Minibinder design against a Thermoprotei lipoate-protein ligase

The target is a lipoate-protein ligase from Thermoprotei, possibly just one domain of the enzyme.

Target sequence: MIEVIKFYKEPKGKYVEIIAKADESCTIKEFLVNGDFFMIPPEAIDQLEDTLKGLRIVNVDELMDRVSKLLANTRVIGLGKNKLIELIRDVLSDIKSKCREHLK

Starting binder, 76 residues: NMETVKIEAKMKIPLIPDKELEELIERNIMYLIKYAKDEGLINVPIEDIDVEVFVEERGGRHDIINVIEPSQDAQN

Structure prediction before any mutation:
């Protein structure tokens, strides 16, 4: 099981911690978005986590297109939406890199 | 839309001690109220804002939903 943890904190602001787990087939088994920032509507954060769970990482850009579409009508308060997207991309890229190492 | 603005916002945080949780909830309520006022979504004094907080423990985390809206009396 591959695990990636990404932490980010705004100066005098909100924090974000993303915890993701994947198997050796690069399939996301767990994707948790923690932080003392808000998402509106409230279901958006659940949908974000659930959308990525079960997806195989073949092309990070394709997964990020799904993330961007989901967040298009979402407010992210206390953290910039672009920053959240950047952190998610970093996590997915890190997982993919580690999955490729296992395939060698 | 001429209806009352209701704001429902959610965060997820790892489980923390009750005292820290109470302080976090209080700070985040005030933060959300300030956001709502700055955005022009709520235009009444703080004493006329109804606040509800729903907290669940799920999967080793607190799921926290803050709900704020102008009180019904303050809108008339």

The site centers on target residues Leu32 to Ile40, a stretch of strand and loop that includes Phe38. Beside it lie a helix bearing Ile45, Asp46 and Glu49, and strands bearing Lys14, Arg75 and Ile77. The binder meets this surface with its first strand, first helix and third strand. All structures and binding outcomes here are predictions, with no experimental measurements behind them.

Mutant 1. p.Arg61Trp replaces a third-strand arginine that packs against target Leu32, hydrogen-bonds to Asn34 and forms a salt bridge with Glu49. Computed binding goes down sharply. Tryptophan lies against target Ile19, Leu32 and Asn34 but makes neither polar link, and binder Lys12 and Pro14 also lose contacts. Hydrophobic bulk seems a poor substitute for those links.

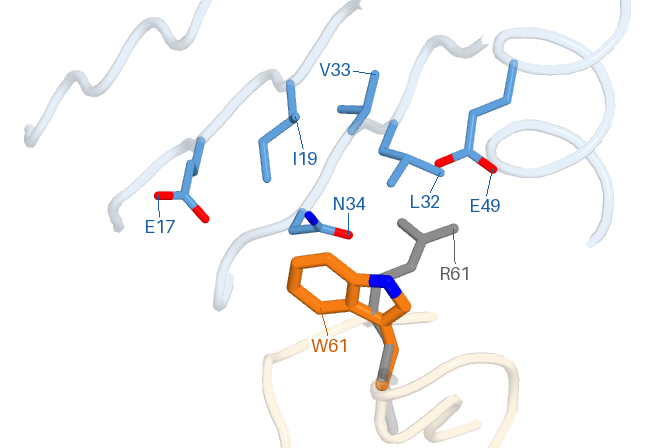
p.Arg61Trp near target Leu32, Asn34 and Glu49, with the old side chain gray, the new one orange and target residues blue. In every panel, a dashed line is a polar contact in that particular model; the description keeps to bonds found in a majority of the models.

Mutant 2. p.Glu8Gln removes the charge from a first-strand residue resting on target Pro42. Predicted binding is essentially unchanged, and the starting design stays. Glutamine makes the same contact, which apparently needs no charge.

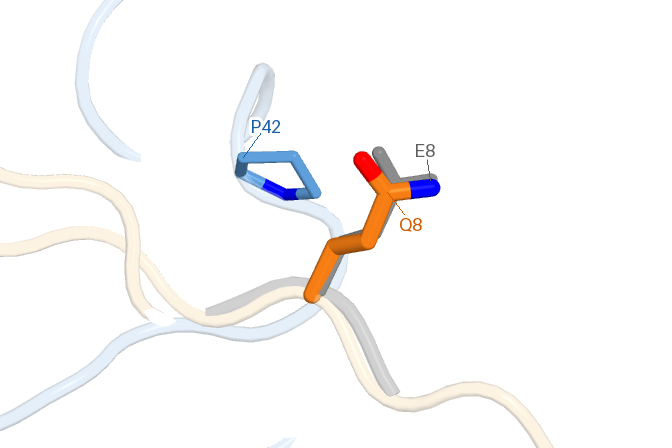
p.Glu8Gln beside target Pro42.

Mutant 3. p.Ala9Ile enlarges a first-strand side chain that sits against target Phe38 and Ile40. The replacement is predicted to weaken binding greatly. No reliable bound arrangement emerges, so new contacts cannot be read. A branched side chain may be too bulky this close to the target.

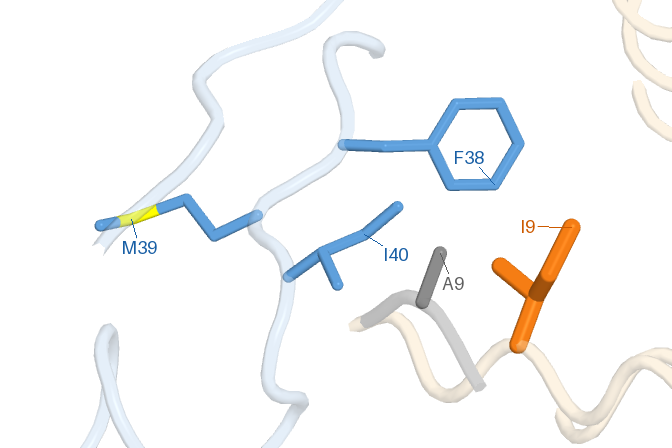
p.Ala9Ile laid onto the earlier design's pose, with target Phe38, Met39 and Ile40.

Mutant 4. p.Arg61Lys keeps the positive charge at the position that contacts target Leu32, Asn34 and Glu49. The mutant is far inferior by the score. Lysine retains the hydrogen bond and salt bridge but misses target Leu32, and binder Pro14 leaves target Asn34. Charge alone appears insufficient; arginine's longer reach and flat guanidinium group may let it pack and bond at once.

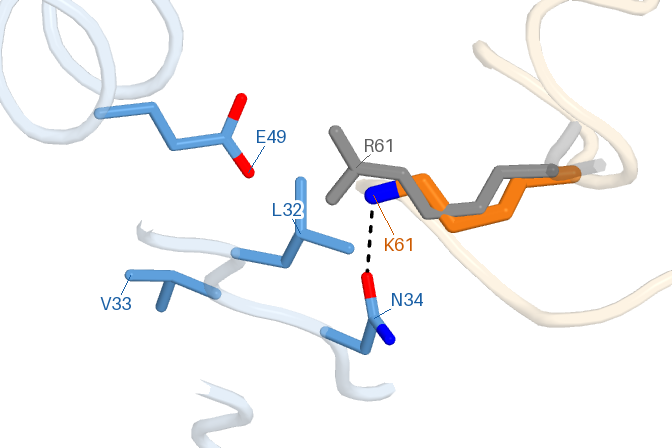
p.Arg61Lys with target Leu32, Asn34 and Glu49.

Mutant 5. p.Ala9Phe + p.Lys10Tyr alters adjacent strand residues. Binder Ala9 touches target Phe38 and Ile40, while Lys10 pairs its backbone with Met39, lies against Pro42 and Ile45, and forms a salt bridge with Asp46. Computed binding falls steeply. The complex cannot be modelled with confidence. Crowding at position 9 would fit mutant 3, but removing the lysine's charge could also contribute.

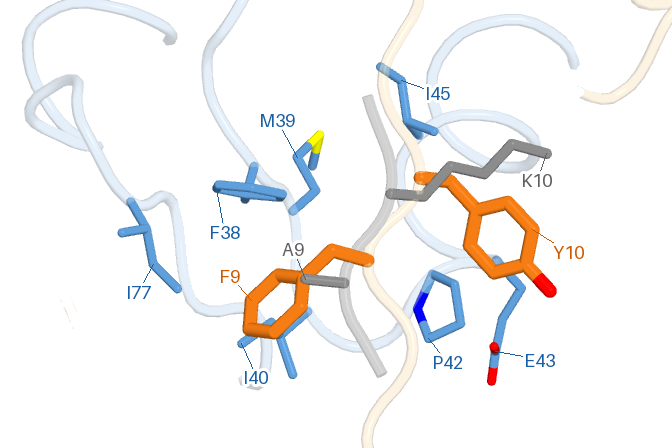
p.Ala9Phe + p.Lys10Tyr laid onto the earlier design's pose, with target Phe38, Ile40, Pro42 and Ile45.

Mutant 6. p.Leu24Phe changes a first-helix residue that only grazes target Asp36. Computed binding goes up, making this the best design so far, and Phe24 is carried forward. The ring packs against Asp36, probably covering surface that leucine could not quite reach.

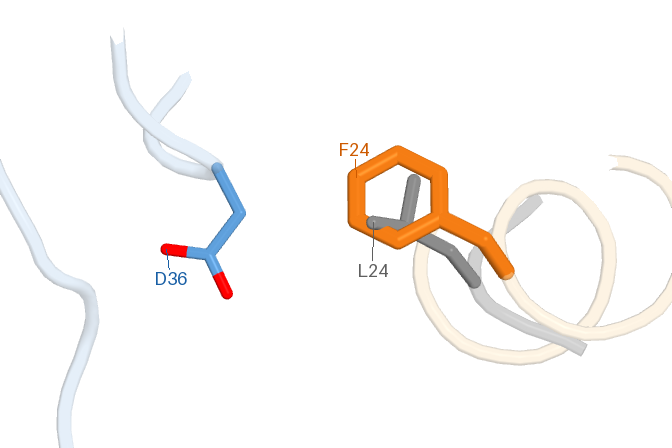
p.Leu24Phe beside target Asp36.

Mutant 7. p.Met11Gly + p.Lys37Met removes a strand side chain lying across target Asp36, Phe37 and Phe38, and replaces a helix lysine with no persistent target contact. The pair is expected to hurt considerably. Gly11 hardly reaches the target, and Met37 makes no lasting contact either. Binder Asn28 and Leu32 gain contacts, while Ile65 and Asn66 lose theirs. Lost packing and a floppier strand at position 11 are plausible causes, though neither replacement is tested alone.

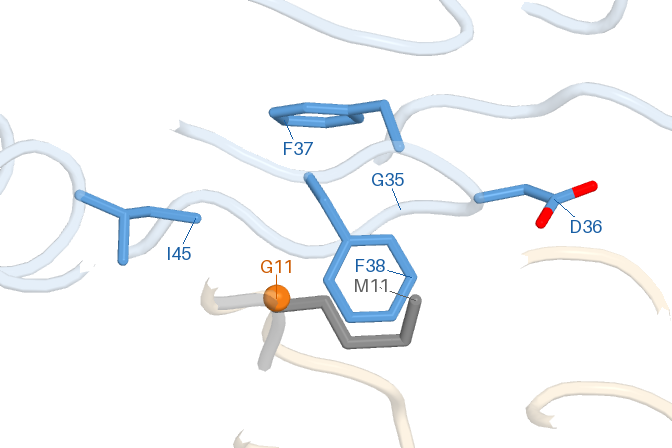
p.Met11Gly with target Asp36, Phe37 and Phe38.

Mutant 8. p.Ala9Gln puts a longer, polar residue where alanine meets target Phe38 and Ile40. It is predicted to weaken binding. Glutamine keeps both contacts, but binder Tyr31 shifts from target Ile77 to Phe38, and binder Ile65 and Asn66 lose their packing. Space again seems limited, with flexible glutamine perhaps easier to accommodate than isoleucine.

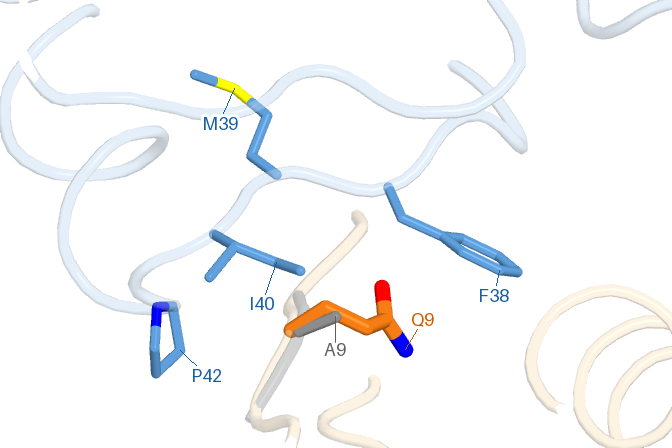
p.Ala9Gln with target Phe38, Ile40 and Pro42.

Mutant 9. p.Met11Arg + p.Arg61His changes the methionine on target Asp36 to Phe38 and the arginine on target Leu32, Asn34 and Glu49. By the score, the result is much inferior to the best design so far. Arg11 preserves methionine's contacts, whereas His61 keeps only Asn34. The earlier losses at position 61 make histidine the likelier cause, although the effects are not separated.

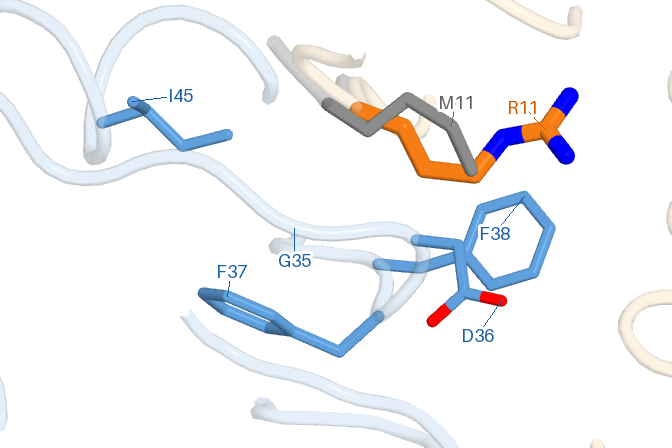
p.Met11Arg with target Asp36, Phe37 and Phe38.

Mutant 10. p.Ile65Met swaps a third-strand residue that lies against target Pro42. Computed binding holds about level, and the replacement is not kept. Methionine touches the same proline, and binder Lys12 adds packing on target Asp46. Either hydrophobic side chain seems adequate.

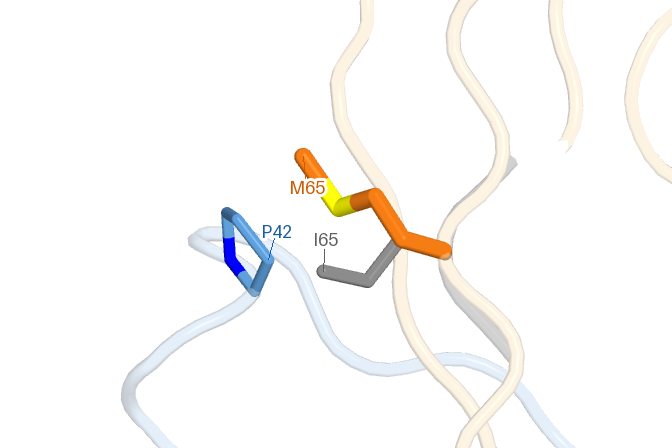
p.Ile65Met beside target Pro42.

Mutant 11. p.Asn28Met replaces a helix residue that hydrogen-bonds to target Lys14 and touches Phe38. This is expected to hurt. Methionine keeps the Phe38 contact but loses the hydrogen bond, suggesting that the lysine favors a polar partner here.

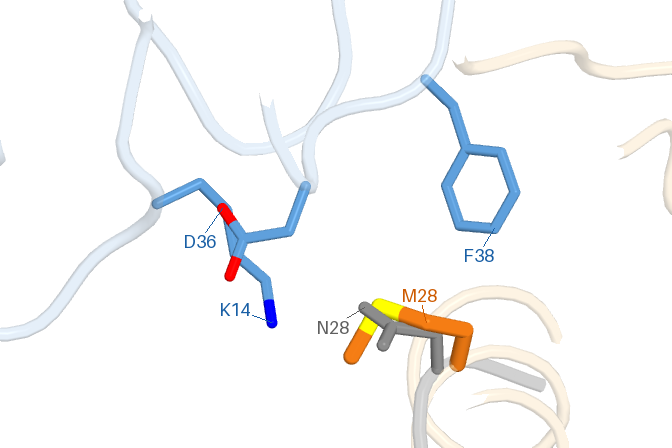
p.Asn28Met with target Lys14, Asp36 and Phe38.

Mutant 12. p.Glu8Gln + p.Tyr35Phe changes the glutamate on target Pro42 and a helix tyrosine that hydrogen-bonds to target Arg75 and packs against Ile77. Predicted binding barely moves, and neither replacement is retained. Gln8 still touches Pro42, while Phe35 packs against both Arg75 and Ile77. Since p.Glu8Gln is neutral alone, the tyrosine hydroxyl looks dispensable.

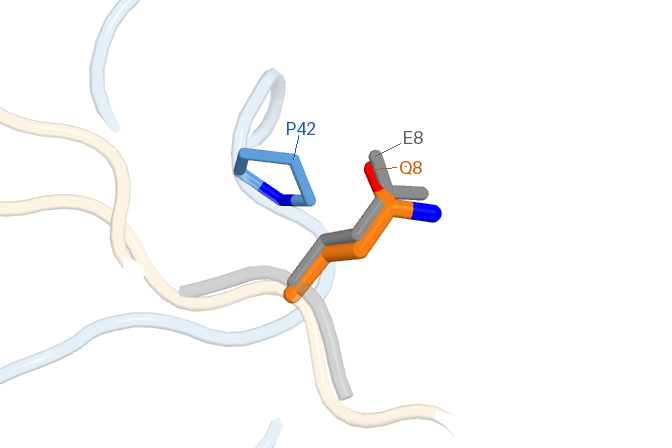
p.Glu8Gln with target Pro42.

Mutant 13. p.Tyr31Trp + p.Arg61Val enlarges a helix ring lying on target Lys14, Ile77 and Gly78, and shortens the residue contacting target Leu32, Asn34 and Glu49. Computed binding goes down by a wide margin. Trp31 keeps tyrosine's contacts and adds Phe38, but Val61 merely brushes Asn34, and binder Met11, Lys12 and Pro14 lose contacts. Removing arginine could explain the drop, leaving the effect of Trp31 unknown.

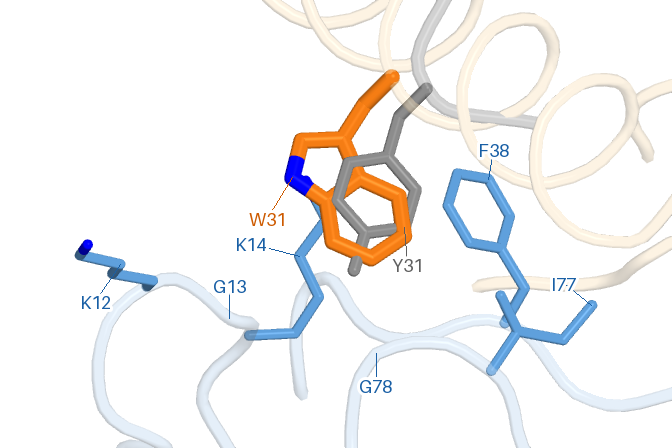
p.Tyr31Trp with target Lys14, Phe38, Ile77 and Gly78.

Mutant 14. p.Tyr31Met + p.Tyr35Trp replaces both helix tyrosines, the first touching target Lys14, Ile77 and Gly78, the second Arg75 and Ile77. The combination is inferior by the score. Met31 trades Ile77 for Phe38. Trp35 loses the hydrogen bond but packs against target Ile40, Arg75 and Ile77, and binder Ile65 leaves target Pro42. Losing the ring at position 31 may be the cost, but either replacement could be responsible.

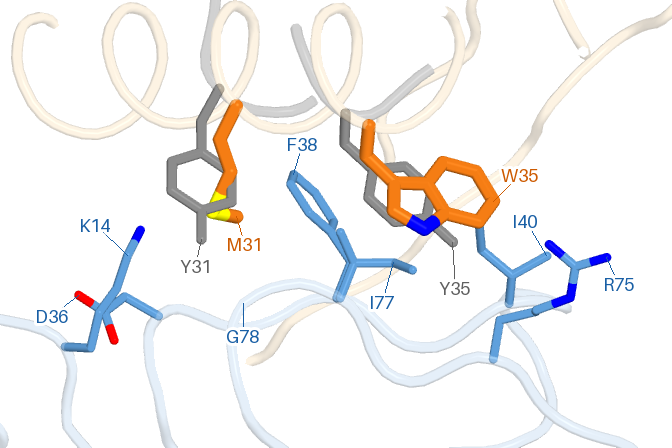
p.Tyr31Met + p.Tyr35Trp with target Lys14, Ile40, Arg75 and Ile77.

Mutant 15. p.Arg61Leu puts a hydrophobic residue in place of the arginine linked to target Leu32, Asn34 and Glu49. Binding is predicted to weaken severely. Leu61 sits elsewhere, touching target Ile5 and making a backbone hydrogen bond with Glu17. Binder Ile13, Leu32 and Val53 gain contacts, while Met11 and Pro14 lose some. The rearrangement suggests that arginine helps hold this part of the binder in place.

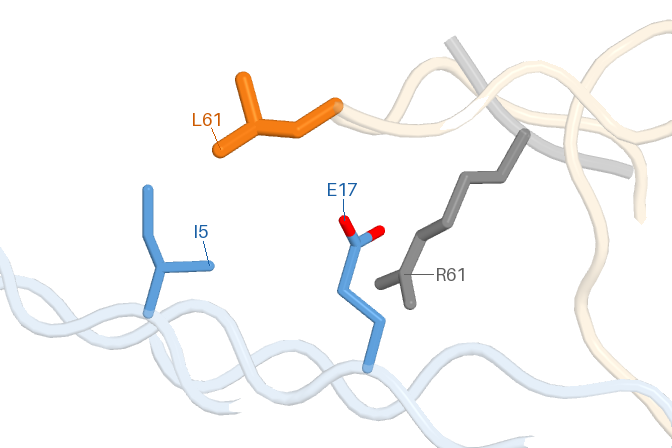
p.Arg61Leu with target Ile5 and Glu17, the old binder laid onto the new pose.

Mutant 16. p.Phe24Met + p.Arg61Ile replaces the ring on target Asp36 and the arginine on target Leu32, Asn34 and Glu49. Together they are expected to hurt badly. Met24 scarcely meets Asp36, and Ile61 only skims Asn34. Binder Met11 and Pro14 lose contacts again, though Ile13 and Tyr35 gain some. Both replacements remove interactions that appear useful, so both may contribute.

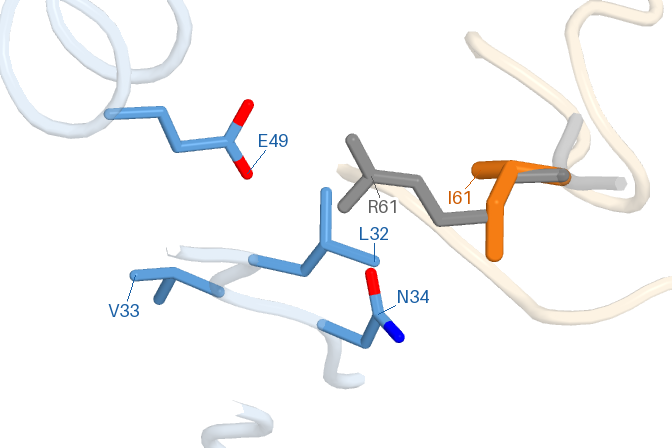
p.Arg61Ile with target Leu32, Asn34 and Glu49.

Mutant 17. p.Tyr31His puts a smaller, more polar ring where tyrosine lies on target Lys14, Ile77 and Gly78. Computed binding goes down. Histidine hydrogen-bonds to Lys14 but gives up the packing on Ile77 and Gly78. Broad surface coverage seems to matter more here than the new bond.

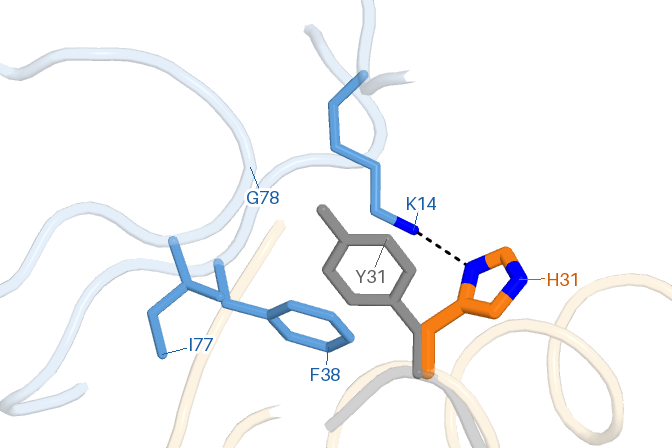
p.Tyr31His with target Lys14, Ile77 and Gly78.

Mutant 18. p.Pro14His + p.Asn28Tyr changes the first-strand proline touching target Asn34 and the helix asparagine contacting target Lys14 and Phe38. The pair is predicted to weaken binding drastically. The binder has no dependable placement, so contacts cannot explain the result. Loss of proline's rigidity and crowding by tyrosine are both possible.

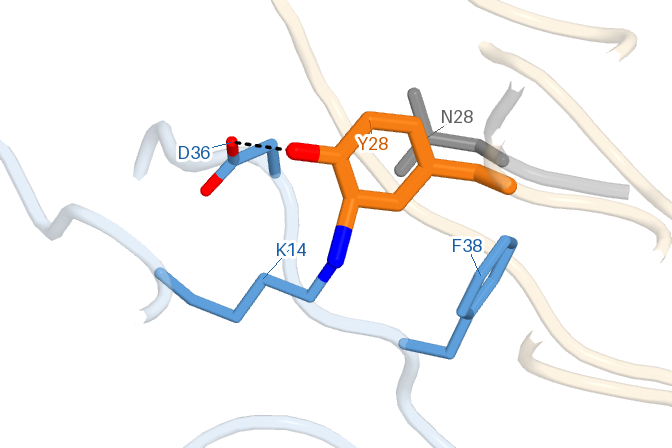
p.Asn28Tyr with target Lys14, Asp36 and Phe38.

Mutant 19. p.Met11Gln + p.Tyr35Trp replaces the methionine across target Asp36, Phe37 and Phe38 and the tyrosine on target Arg75 and Ile77. Computed binding goes up, and both replacements are kept. Gln11 hydrogen-bonds to the backbone of Asp36 while packing on Asp36 and Phe38, and Trp35 covers Ile40, Arg75 and Ile77. Binder Lys12 loses its salt bridge to target Glu49, and binder Asn66 leaves target Phe38. The new bond and broader ring may outweigh these losses, but neither replacement can be credited alone; Trp35 also occurs in the inferior mutant 14.

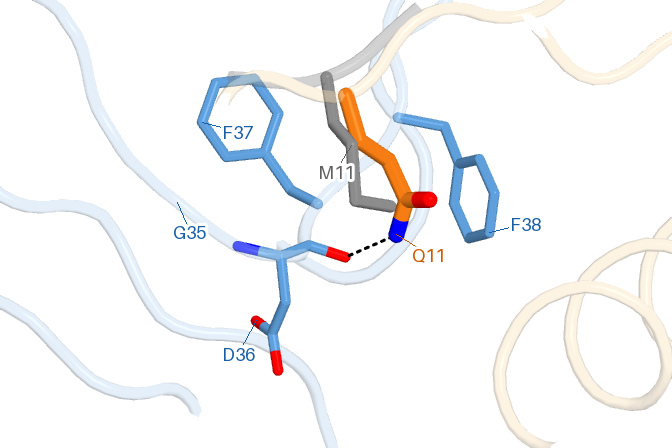
p.Met11Gln with target Asp36, Phe37 and Phe38.

The best design overall is mutant 19, carrying p.Met11Gln + p.Leu24Phe + p.Tyr35Trp. It is far superior to the start by the score, and its interface is predicted with confidence.

Final sequence: NMETVKIEAKQKIPLIPDKELEEFIERNIMYLIKWAKDEGLINVPIEDIDVEVFVEERGGRHDIINVIEPSQDAQN

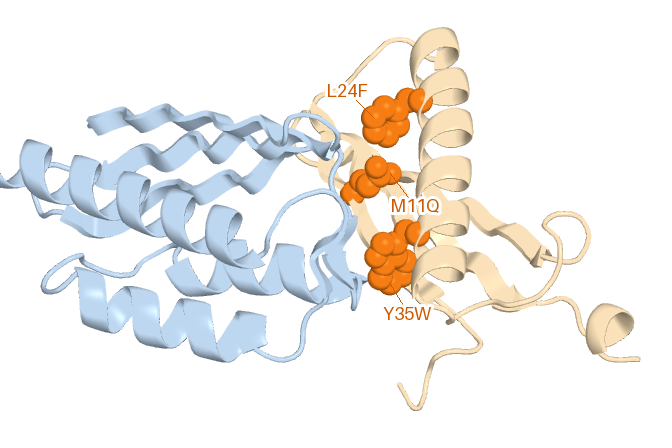
The whole final complex, with the target pale blue, the binder pale orange and side chains that differ from the start as orange spheres.

The predictions favor a binder whose first strand pairs with the target backbone, through binder Lys10 to target Met39 and binder Lys12 to target Gly35, with both lysines reaching the acidic Asp46. Between them, glutamine at position 11 offers packing and a hydrogen bond to the target loop. Position 9 favors small alanine against target Phe38 and Ile40. On the third strand, position 61 favors arginine, which engages target Leu32, Asn34 and Glu49 together; every mutant lacking it is predicted to bind much more weakly, even with lysine.

Along the binder helix, the predictions favor phenylalanine at 24 over target Asp36, a hydrogen-bonding asparagine at 28 facing target Lys14, and a large ring such as tyrosine at 31 over target Ile77 and Gly78. Position 35 accepts aromatic residues against target Arg75 and Ile77, with tryptophan favored in combination with Gln11. Binder positions 8 and 65, beside target Pro42, tolerate the conservative replacements tried. The changes to avoid are replacing Arg61, enlarging Ala9, removing the polar group at 28, shrinking the ring at 31 and, less certainly, stripping the side chain from position 11.